Substitutions in a nanobody directed at a tail assembly chaperone protein

The target was a tail assembly chaperone protein, with the sequence: MLKTIKIDGKAVDFKITASFPIRFENQFNYDILQALLPTVAEVFEGVQNATTKEDEVTAVLNNLMSLKLTDIQKLVWVFAQTADKDIPEIVDWYDSFEEFPMFDVLKELVPCVISSLITKKKLQTITKKKES

The starting nanobody, numbered sequentially along its chain, was: QVQLVESGGGLVQPGGSLRLSCAASGFIDGVYIMGWYRQAPGKQRELVARFLGDLFTYYADSVKGRFTISGDNAKNTVYLQMNSLKPEDTAVYYCNARRLLAPPDDDDWTYWGQGTQVTVSS

Co-folded model of the target and the binder:
């Protein structure tokens, strides 16, 4: 799934594929998936009880804070590198932005991450792109 | 614009079975939590079952073991298999789709069908 997010007035591309845990491990030498799955479960628990979009966002962000920030930064960079292999290494890439709005970026990427973890995509929109 | 159309309701005897269908169309890119709710006369609408792909499935205690929610991506259809039906299952059943983390300026983050009547009586 390709996602374009405006950051510092620039269009930044992110690509999330089912291979993202392998890509992460190849770059950083550990399995991010074990840290992510409990957080995905907690996000779902919070989201299903939400009655407004704002409550949903709060539930998502609150549960993401259980992850190490550096793990989040690495994962976001992996998604950016998957979309554009010519981006700088992780530190230089983040330093190329005056402000990196991580919470706004995560709000856009979380659905993509969840979609990539679903092995049987029952009524998911990835297959719906071809309907139009 | 997401549209949901339920079918498969009807009159059934206690202990019987029905399968509800929810045909979905017009999905925008995103991840959707799909579910079934029901509303009996004079009661508030209540959650019956919901799922997020094959990652998570939830059932209300009152239907656990008797109802099964499922989906078929090829048909863009969500199902509710209802077995061992009881008179207290009598309600209008609604299909619901909720788009996970819809953009803040998008007013359409949850979508409802028109409902299908299920009546369980002898």
């Amino acid at each position: 799934m390709l996602k374009t997010i405006k950051i510092d007035g620039k269009a930044v591309d992110f690509k999330i594929t089912a291979s993202f845990p392998i890509r992460f491990e190849n770059q950083f030498n550990y399995d991010i998936l074990q840290a992510l799955l409990p957080t995905v479960a907690e996000v779902f628990e919070g989201v299903q009880n939400a009655t407004t979009k704002e409550d949903e966002v709060t539930a998502v962000l609150n549960n993401l804070m259980s992850l190490k920030l550096t793990d989040i930064q690495k994962l976001v960079w992996v998604f950016a590198q998957t979309a554009d292999k010519d981006i700088p290494e992780i530190v230089d890439w983040y330093d190329s932005f005056e402000e990196f709005p991580m919470f706004d970026v995560l709000k856009e990427l979380v659905p993509c991450v969840i979609s990539s973890l679903i092995t049987k995509k029952k009524l998911q929109t990835i297959t719906k792109k071809k309907e139009s | 614009q997401v549209q949901l159309v339920e079918s498969g309701g009807g009159l059934v005897q206690p202990g019987g079975s029905l399968r509800l269908s929810c045909a979905a169309s017009g999905f925008i890119d995103g991840v959707y939590i799909m579910g079934w709710y029901r509303q009996a006369p004079g009661k508030q609408r209540e959650l019956v079952a919901r799922f997020l792909g094959d990652l998570f499935t939830y059932y209300a205690d009152s239907v656990k073991g008797r109802f099964t929610i499922s989906g078929d991506n090829a048909k863009n259809t969500v199902y509710l298999q209802m077995n061992s039906l009881k008179p207290e299952d009598t309600a209008v059943y609604y299909c619901n789709a909720r788009r996970l983390l819809a953009p803040p300026d998008d007013d359409d983050w949850t979508y409802w069908g028109q409902g299908t009547q299920v009546t369980v009586s002898s």

All structures and outcomes described here were predicted by computation, and none was measured.

1. The substitution p.Leu52His, in CDR2, left the nanobody a far weaker predicted binder than the starting design. Leu52 had packed against target Phe44, Ile114 and Ile118, whereas the histidine variant could not be placed reliably on the target. A polar ring probably suited this hydrophobic patch poorly, and the starting design remained the current lead.

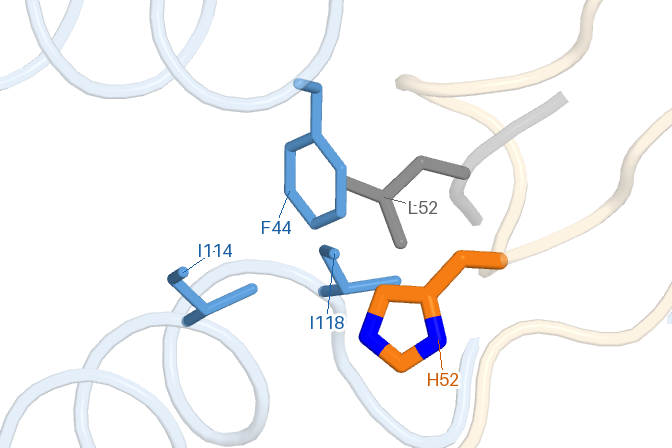
Close-up of p.Leu52His, with the old side chain in gray, the new one in orange and target Phe44, Ile114 and Ile118 in blue. The close-ups each come from a single predicted structure, whose polar contacts are dashed; the discussion ignores those that don't recur across predictions.

2. Together, p.Arg98Pro and p.Leu100Val in CDR3 rendered the binder much less potent in the prediction. Arg98 had hydrogen-bonded to the backbone of target Val47 and Ala50, packed against Gln48 and formed a salt bridge with Glu56, while binder Leu100 lay against target Val47 and Ile114. No dependable binding mode emerged. Proline cannot supply arginine's polar bonds and valine is shorter than leucine, but their effects were not separated.

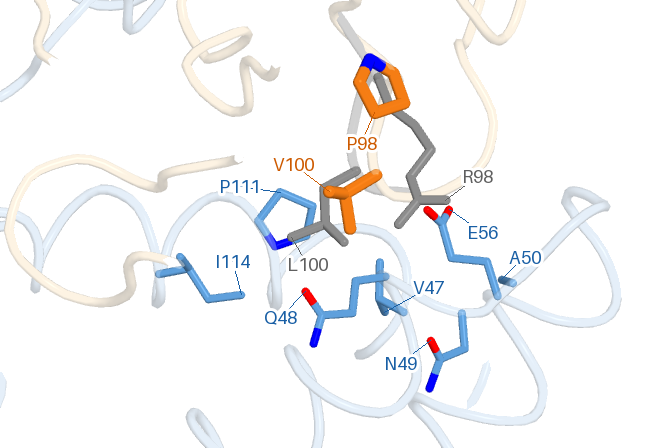
The p.Arg98Pro and p.Leu100Val variant laid onto the earlier design's pose, near target Val47, Gln48, Ala50, Glu56 and Ile114.

3. With p.Arg50Val in place in CDR2, the binder was expected to bind about as well as the current lead. Valine kept the packing against target Phe44 and Gln48 but lost the hydrogen bonds to Gln48. Binder Phe27, Leu47 and Tyr58 gained contacts with target Ile126, Gln48 and Phe44, respectively, which may have compensated. Arginine was retained.

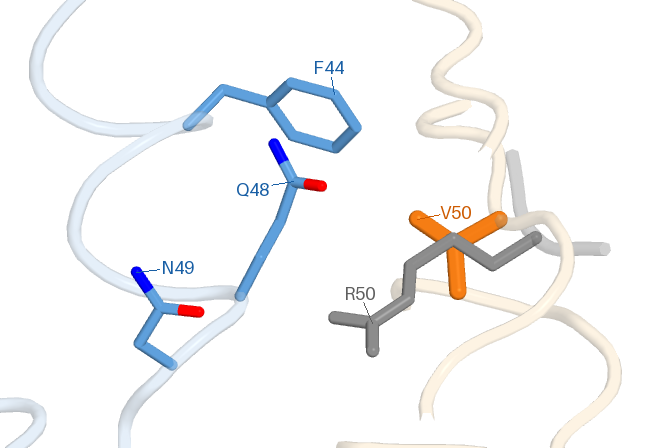
Close-up of p.Arg50Val with target Phe44, Gln48 and Asn49.

4. All told, the p.Asp29Tyr variant was predicted to bind far more weakly. Asp29, in CDR1, had made no steady contact with the target, yet the variant had no convincing position on it. The contacts did not explain this loss, and the design was set aside.

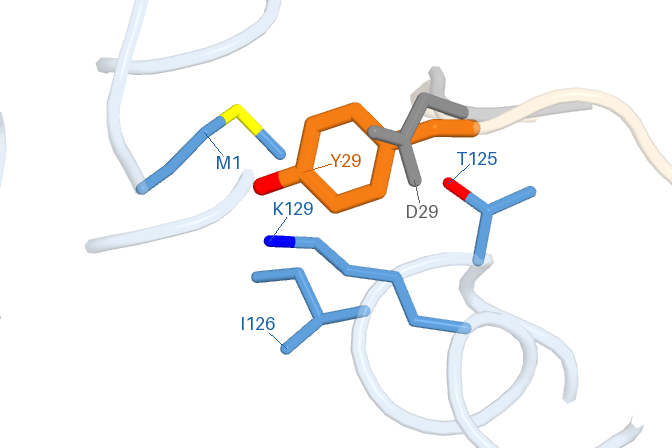
The p.Asp29Tyr variant laid onto the earlier design's pose, near target Met1, Thr125, Ile126 and Lys129.

5. In the model, p.Leu101Arg strongly disfavored complex formation. Leu101, in CDR3, had packed against target Glu56, Val57, Val60, Val110 and Pro111, and its backbone had hydrogen-bonded to Glu56. The arginine variant's placement was uncertain. Despite the nearby glutamate, this largely nonpolar pocket presumably could not accommodate a long, charged side chain.

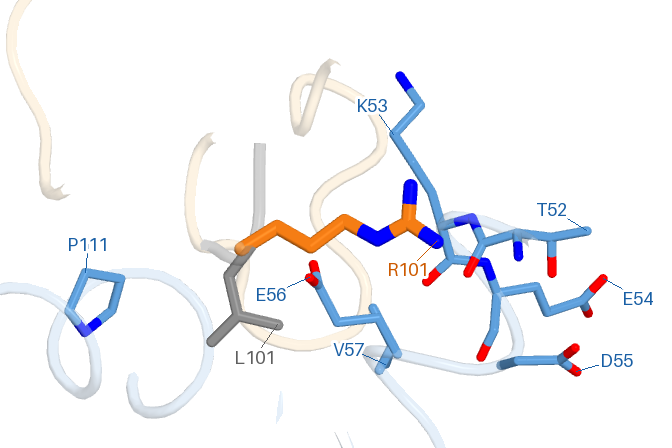
The p.Leu101Arg variant laid onto the earlier design's pose, near target Lys53, Glu56, Val57 and Pro111.

6. The substitution p.Ile28Pro left the nanobody an about equally good binder by computation. Ile28, in CDR1, had no persistent target contact, and proline only grazed target Ile126. The position apparently contributed little in either form, and the current lead was unchanged.

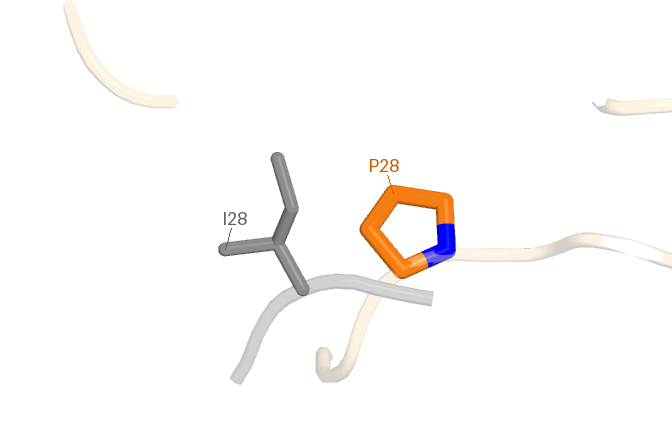
Close-up of p.Ile28Pro, with no target residue near enough to be drawn.

7. Introducing p.Leu101Ser rendered the binder far less potent in the model. Serine is too small and polar to reproduce leucine's packing against target Val57, Val60, Val110 and Pro111, and no trustworthy complex was obtained. Taken with design 5, this suggested that the pocket needed nonpolar bulk.

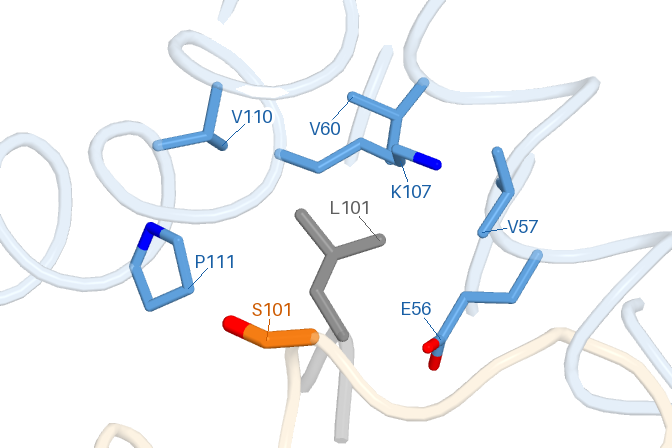
The p.Leu101Ser variant laid onto the earlier design's pose, near target Glu56, Val57, Val60, Val110 and Pro111.

8. With p.Phe56Tyr and p.Pro104Arg in place, the binder was predicted to bind worse. Phe56, in CDR2, had rested on target Val40, Ala41 and Phe44, and the backbone of Pro104, in CDR3, had hydrogen-bonded to target Lys53. The variant could not be positioned with confidence. A hydroxyl on a nonpolar surface or a positive charge near lysine could each have been responsible, and neither substitution was kept.

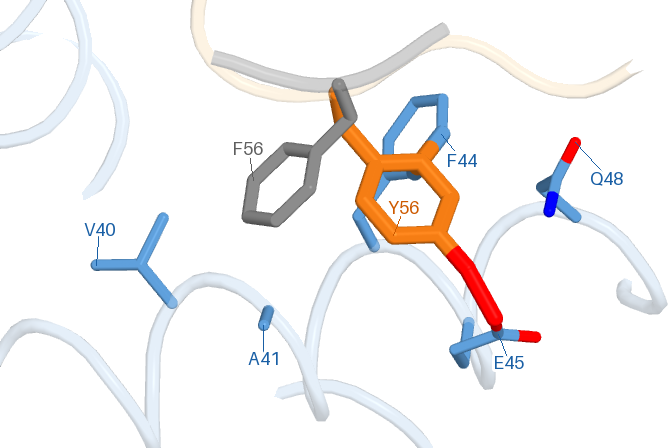
Close-up of p.Phe56Tyr with target Val40, Ala41, Phe44, Glu45 and Gln48.

9. Overall, the variant carrying p.Leu55Asn and p.Leu101Trp bound more weakly in the prediction. Leu55, in CDR2, had packed against target Ile118, and binder Leu101 had occupied the valine-lined pocket. The new arrangement was unresolved. Tryptophan may have been too large for the pocket, although the accompanying polar asparagine prevented a firm attribution.

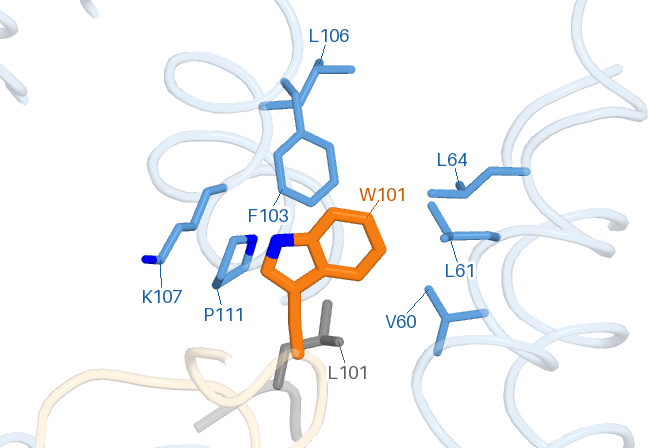
Close-up of p.Leu101Trp with target Val60, Leu61, Leu64, Phe103 and Pro111.

10. The substitution p.Gly26Lys was predicted to favor complex formation. Neither residue at this CDR1 position contacted the target steadily. Elsewhere, binder Leu47, Tyr58 and Leu100 gained packing against target Gln48, Phe44 and Glu56, respectively. Binder Arg50 lost its hydrogen bond to the backbone of target Gln48, Arg98 its packing on that residue, and Leu101 its packing on target Glu56. The benefit was presumably indirect, and this design became the current lead.

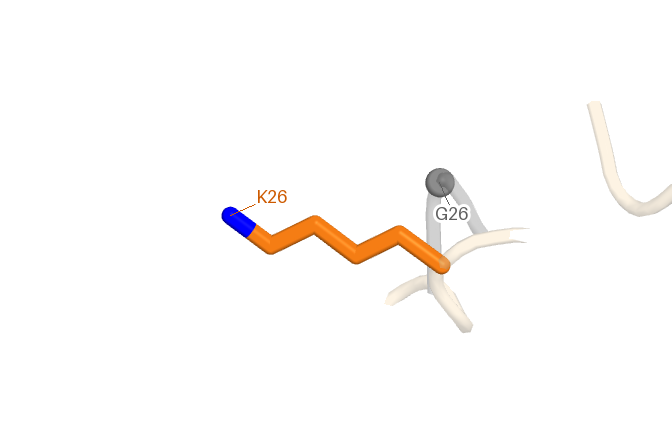
Close-up of p.Gly26Lys, with no target residue within drawing range.

11. Combining p.Leu52Val and p.Thr57Ile in CDR2 left a much weaker predicted binder. Leu52 had spanned target Phe44, Ile114 and Ile118, whereas binder Thr57 had only brushed Phe44. No reliable complex was found. Valine may have been too short for the patch, in keeping with the sensitivity seen in design 1, but it was not tested alone.

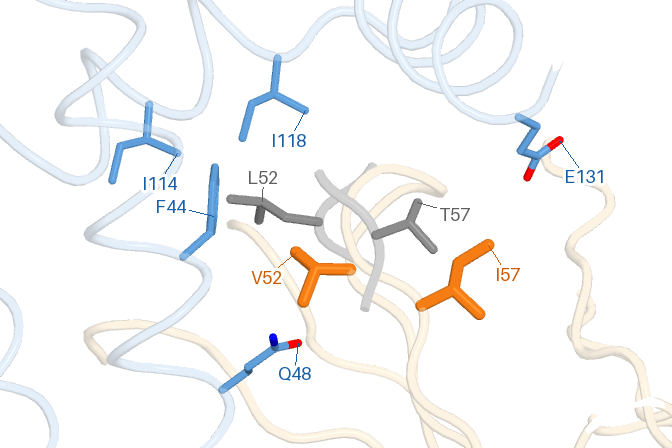
Close-up of p.Leu52Val and p.Thr57Ile with target Phe44, Gln48, Ile114 and Ile118.

12. The substitution p.Leu55Gly rendered the binder neither appreciably more nor less potent in the model. In the current lead, Leu55 packed against target Leu117 and Ile118, while glycine made only slight contact with target Lys121. That packing thus seemed dispensable, which pointed tentatively to the tryptophan as the liability in design 9. Leucine was retained.

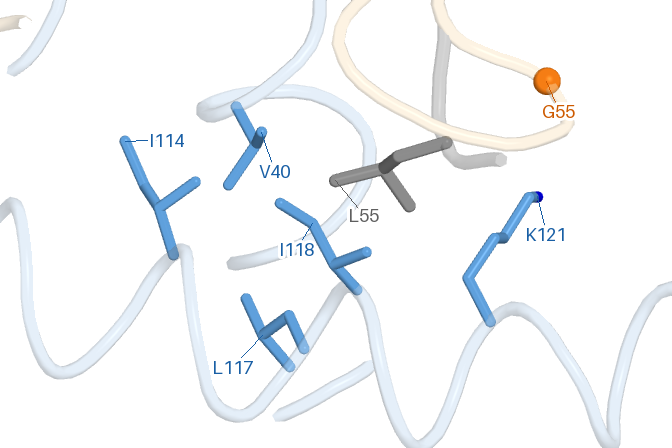
Close-up of p.Leu55Gly with target Ile114, Leu117, Ile118 and Lys121.

13. With p.Asp54Glu in place in CDR2, the binder was expected to bind better. Aspartate had packed against target Lys120 and hydrogen-bonded to its backbone. Glutamate kept the packing and exchanged that bond for a salt bridge, probably because its additional methylene let the carboxylate reach the lysine's charge. This design became the current lead.

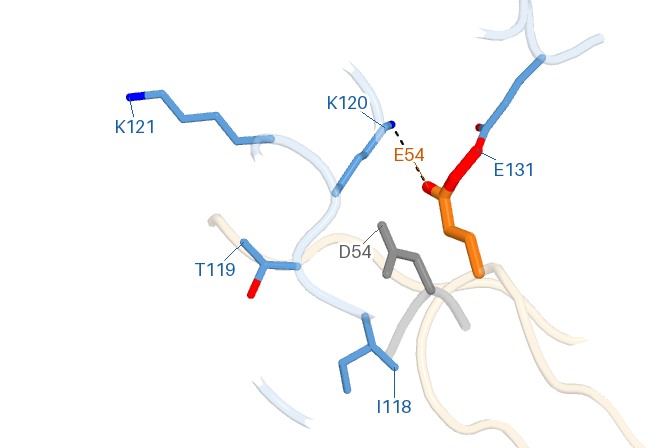
Close-up of p.Asp54Glu with target Ile118, Thr119, Lys120 and Lys121.

14. On balance, the p.Phe56Leu variant had a lower predicted affinity. Phenylalanine had covered target Val40, Ala41, Phe44 and Ile118, but leucine reached only Ala41 and Phe44. Binder Leu47 also lost its packing on target Gln48, and Arg50 its hydrogen bond to the backbone of target Phe44. This surface appeared to prefer a broad, nonpolar ring, consistent with design 8, and phenylalanine stayed.

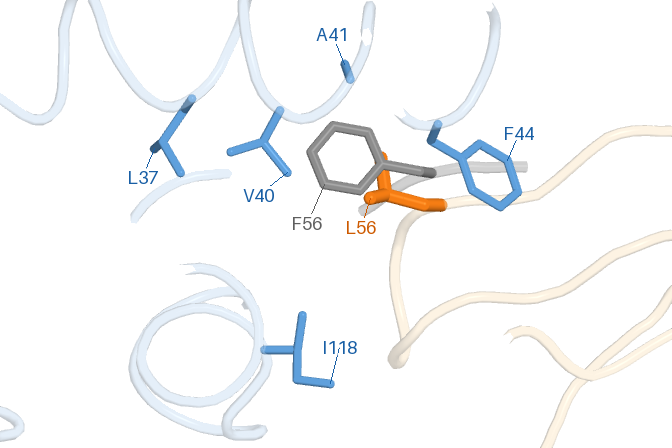
Close-up of p.Phe56Leu with target Leu37, Val40, Ala41, Phe44 and Ile118.

15. The pair p.Gly53Ser and p.Thr110Ile favored complex formation in the computation. In CDR2, serine packed against target Ile118, which glycine had scarcely reached. In CDR3, isoleucine lightly touched target Ala50, where threonine had made no steady contact, while binder Leu100 lost its packing on target Glu56. The added contacts may have helped, but neither substitution was isolated. Both were carried into the current lead.

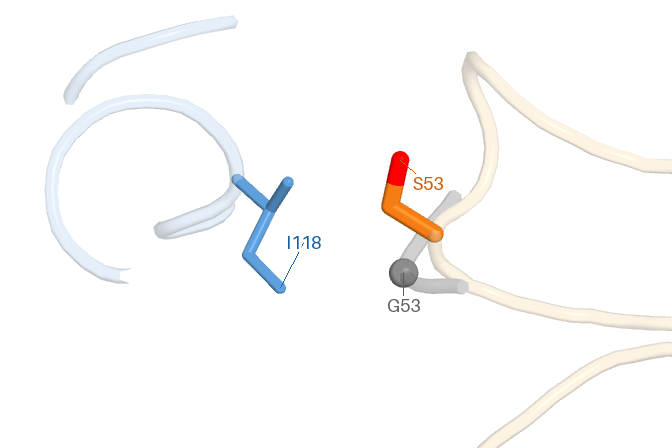
Close-up of p.Gly53Ser with target Ile118.

16. Together, p.Pro104Asp and p.Asp107Gly in CDR3 left the nanobody a stronger predicted binder. Both original residues had only skimmed target Lys53. Asp104 made slight contact with target Lys53 and Lys107, the backbone of Gly107 hydrogen-bonded to target Lys53, and binder Glu54 regained packing on target Lys120. A flexible glycine and an acid near lysines could each have contributed. This design became the current lead.

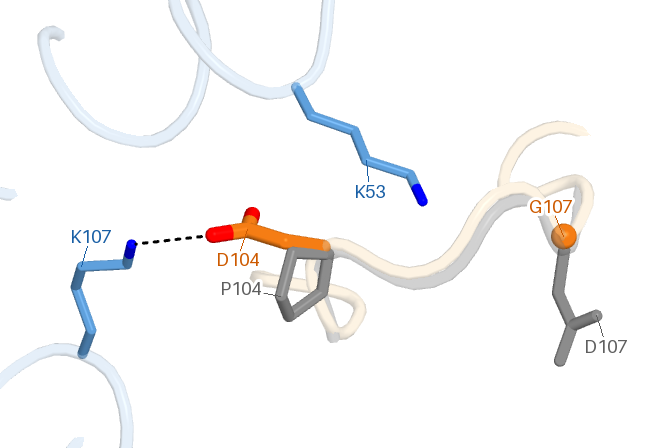
Close-up of p.Pro104Asp and p.Asp107Gly with target Lys53 and Lys107.

17. The substitution p.Trp109Lys rendered the binder far less potent in the prediction. This CDR3 tryptophan had packed against target Thr51, Thr52, Lys53 and Glu56, whereas lysine held no steady contact. Binder Arg50 lost its bond to the backbone of target Phe44, and Glu54 its packing on target Lys120. New contacts, from binder Tyr58 to target Gln48 and from binder Ala102 and Asp104 to target Lys53, evidently did not replace the broad indole surface. Tryptophan was retained.

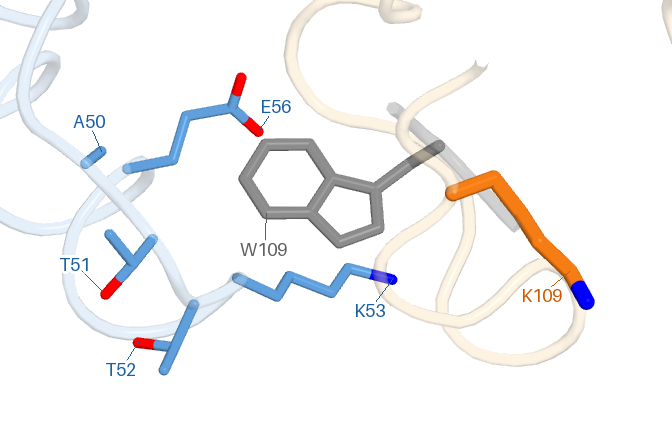
Close-up of p.Trp109Lys with target Ala50, Thr51, Thr52, Lys53 and Glu56.

Design 16 was the best overall, carrying p.Gly26Lys, p.Gly53Ser, p.Asp54Glu, p.Pro104Asp, p.Asp107Gly and p.Thr110Ile. It was predicted to bind far better than the starting design, through a confidently modelled interface.

Its sequence was: QVQLVESGGGLVQPGGSLRLSCAASKFIDGVYIMGWYRQAPGKQRELVARFLSELFTYYADSVKGRFTISGDNAKNTVYLQMNSLKPEDTAVYYCNARRLLAPDDDGDWIYWGQGTQVTVSS

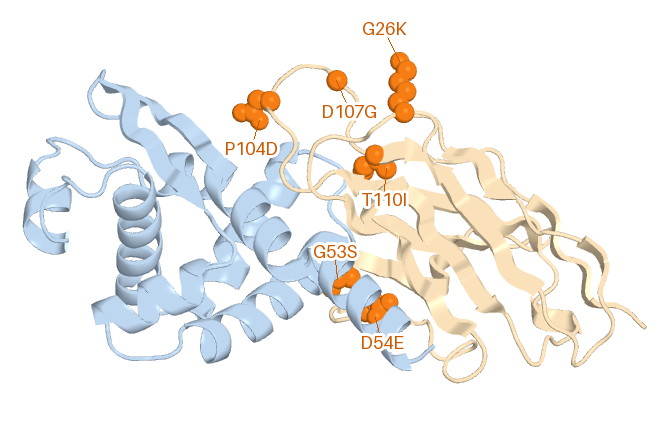
The whole final complex, with the target in pale blue, the binder in pale orange and side chains that differ from the start as orange spheres.

The predictions favored well-fitted nonpolar side chains against the target's helices: leucine at binder position 52 for target Phe44, Ile114 and Ile118, phenylalanine at 56 for target Val40, Ala41, Phe44 and Ile118, and leucine at 101 for target Val57, Val60, Val110 and Pro111. They also favored tryptophan at binder position 109, lying across target Thr51, Thr52, Lys53 and Glu56.

Among polar contacts, they favored glutamate at binder position 54, long enough to pair with target Lys120. Binder Arg98, bonded to the target backbone and Glu56, appeared worth keeping, although it was changed only alongside Leu100. Lys26 helped without a steady contact, while Ser53 with Ile110, and Asp104 with Gly107, were supported only as pairs.

Binder positions 28, 50 and 55 each tolerated a very different residue without gain. The predictions argued against polar or charged replacements at 52, 101 and 109, a smaller side chain at 56, and tyrosine at 29, which showed that even a position without steady contacts could be sensitive.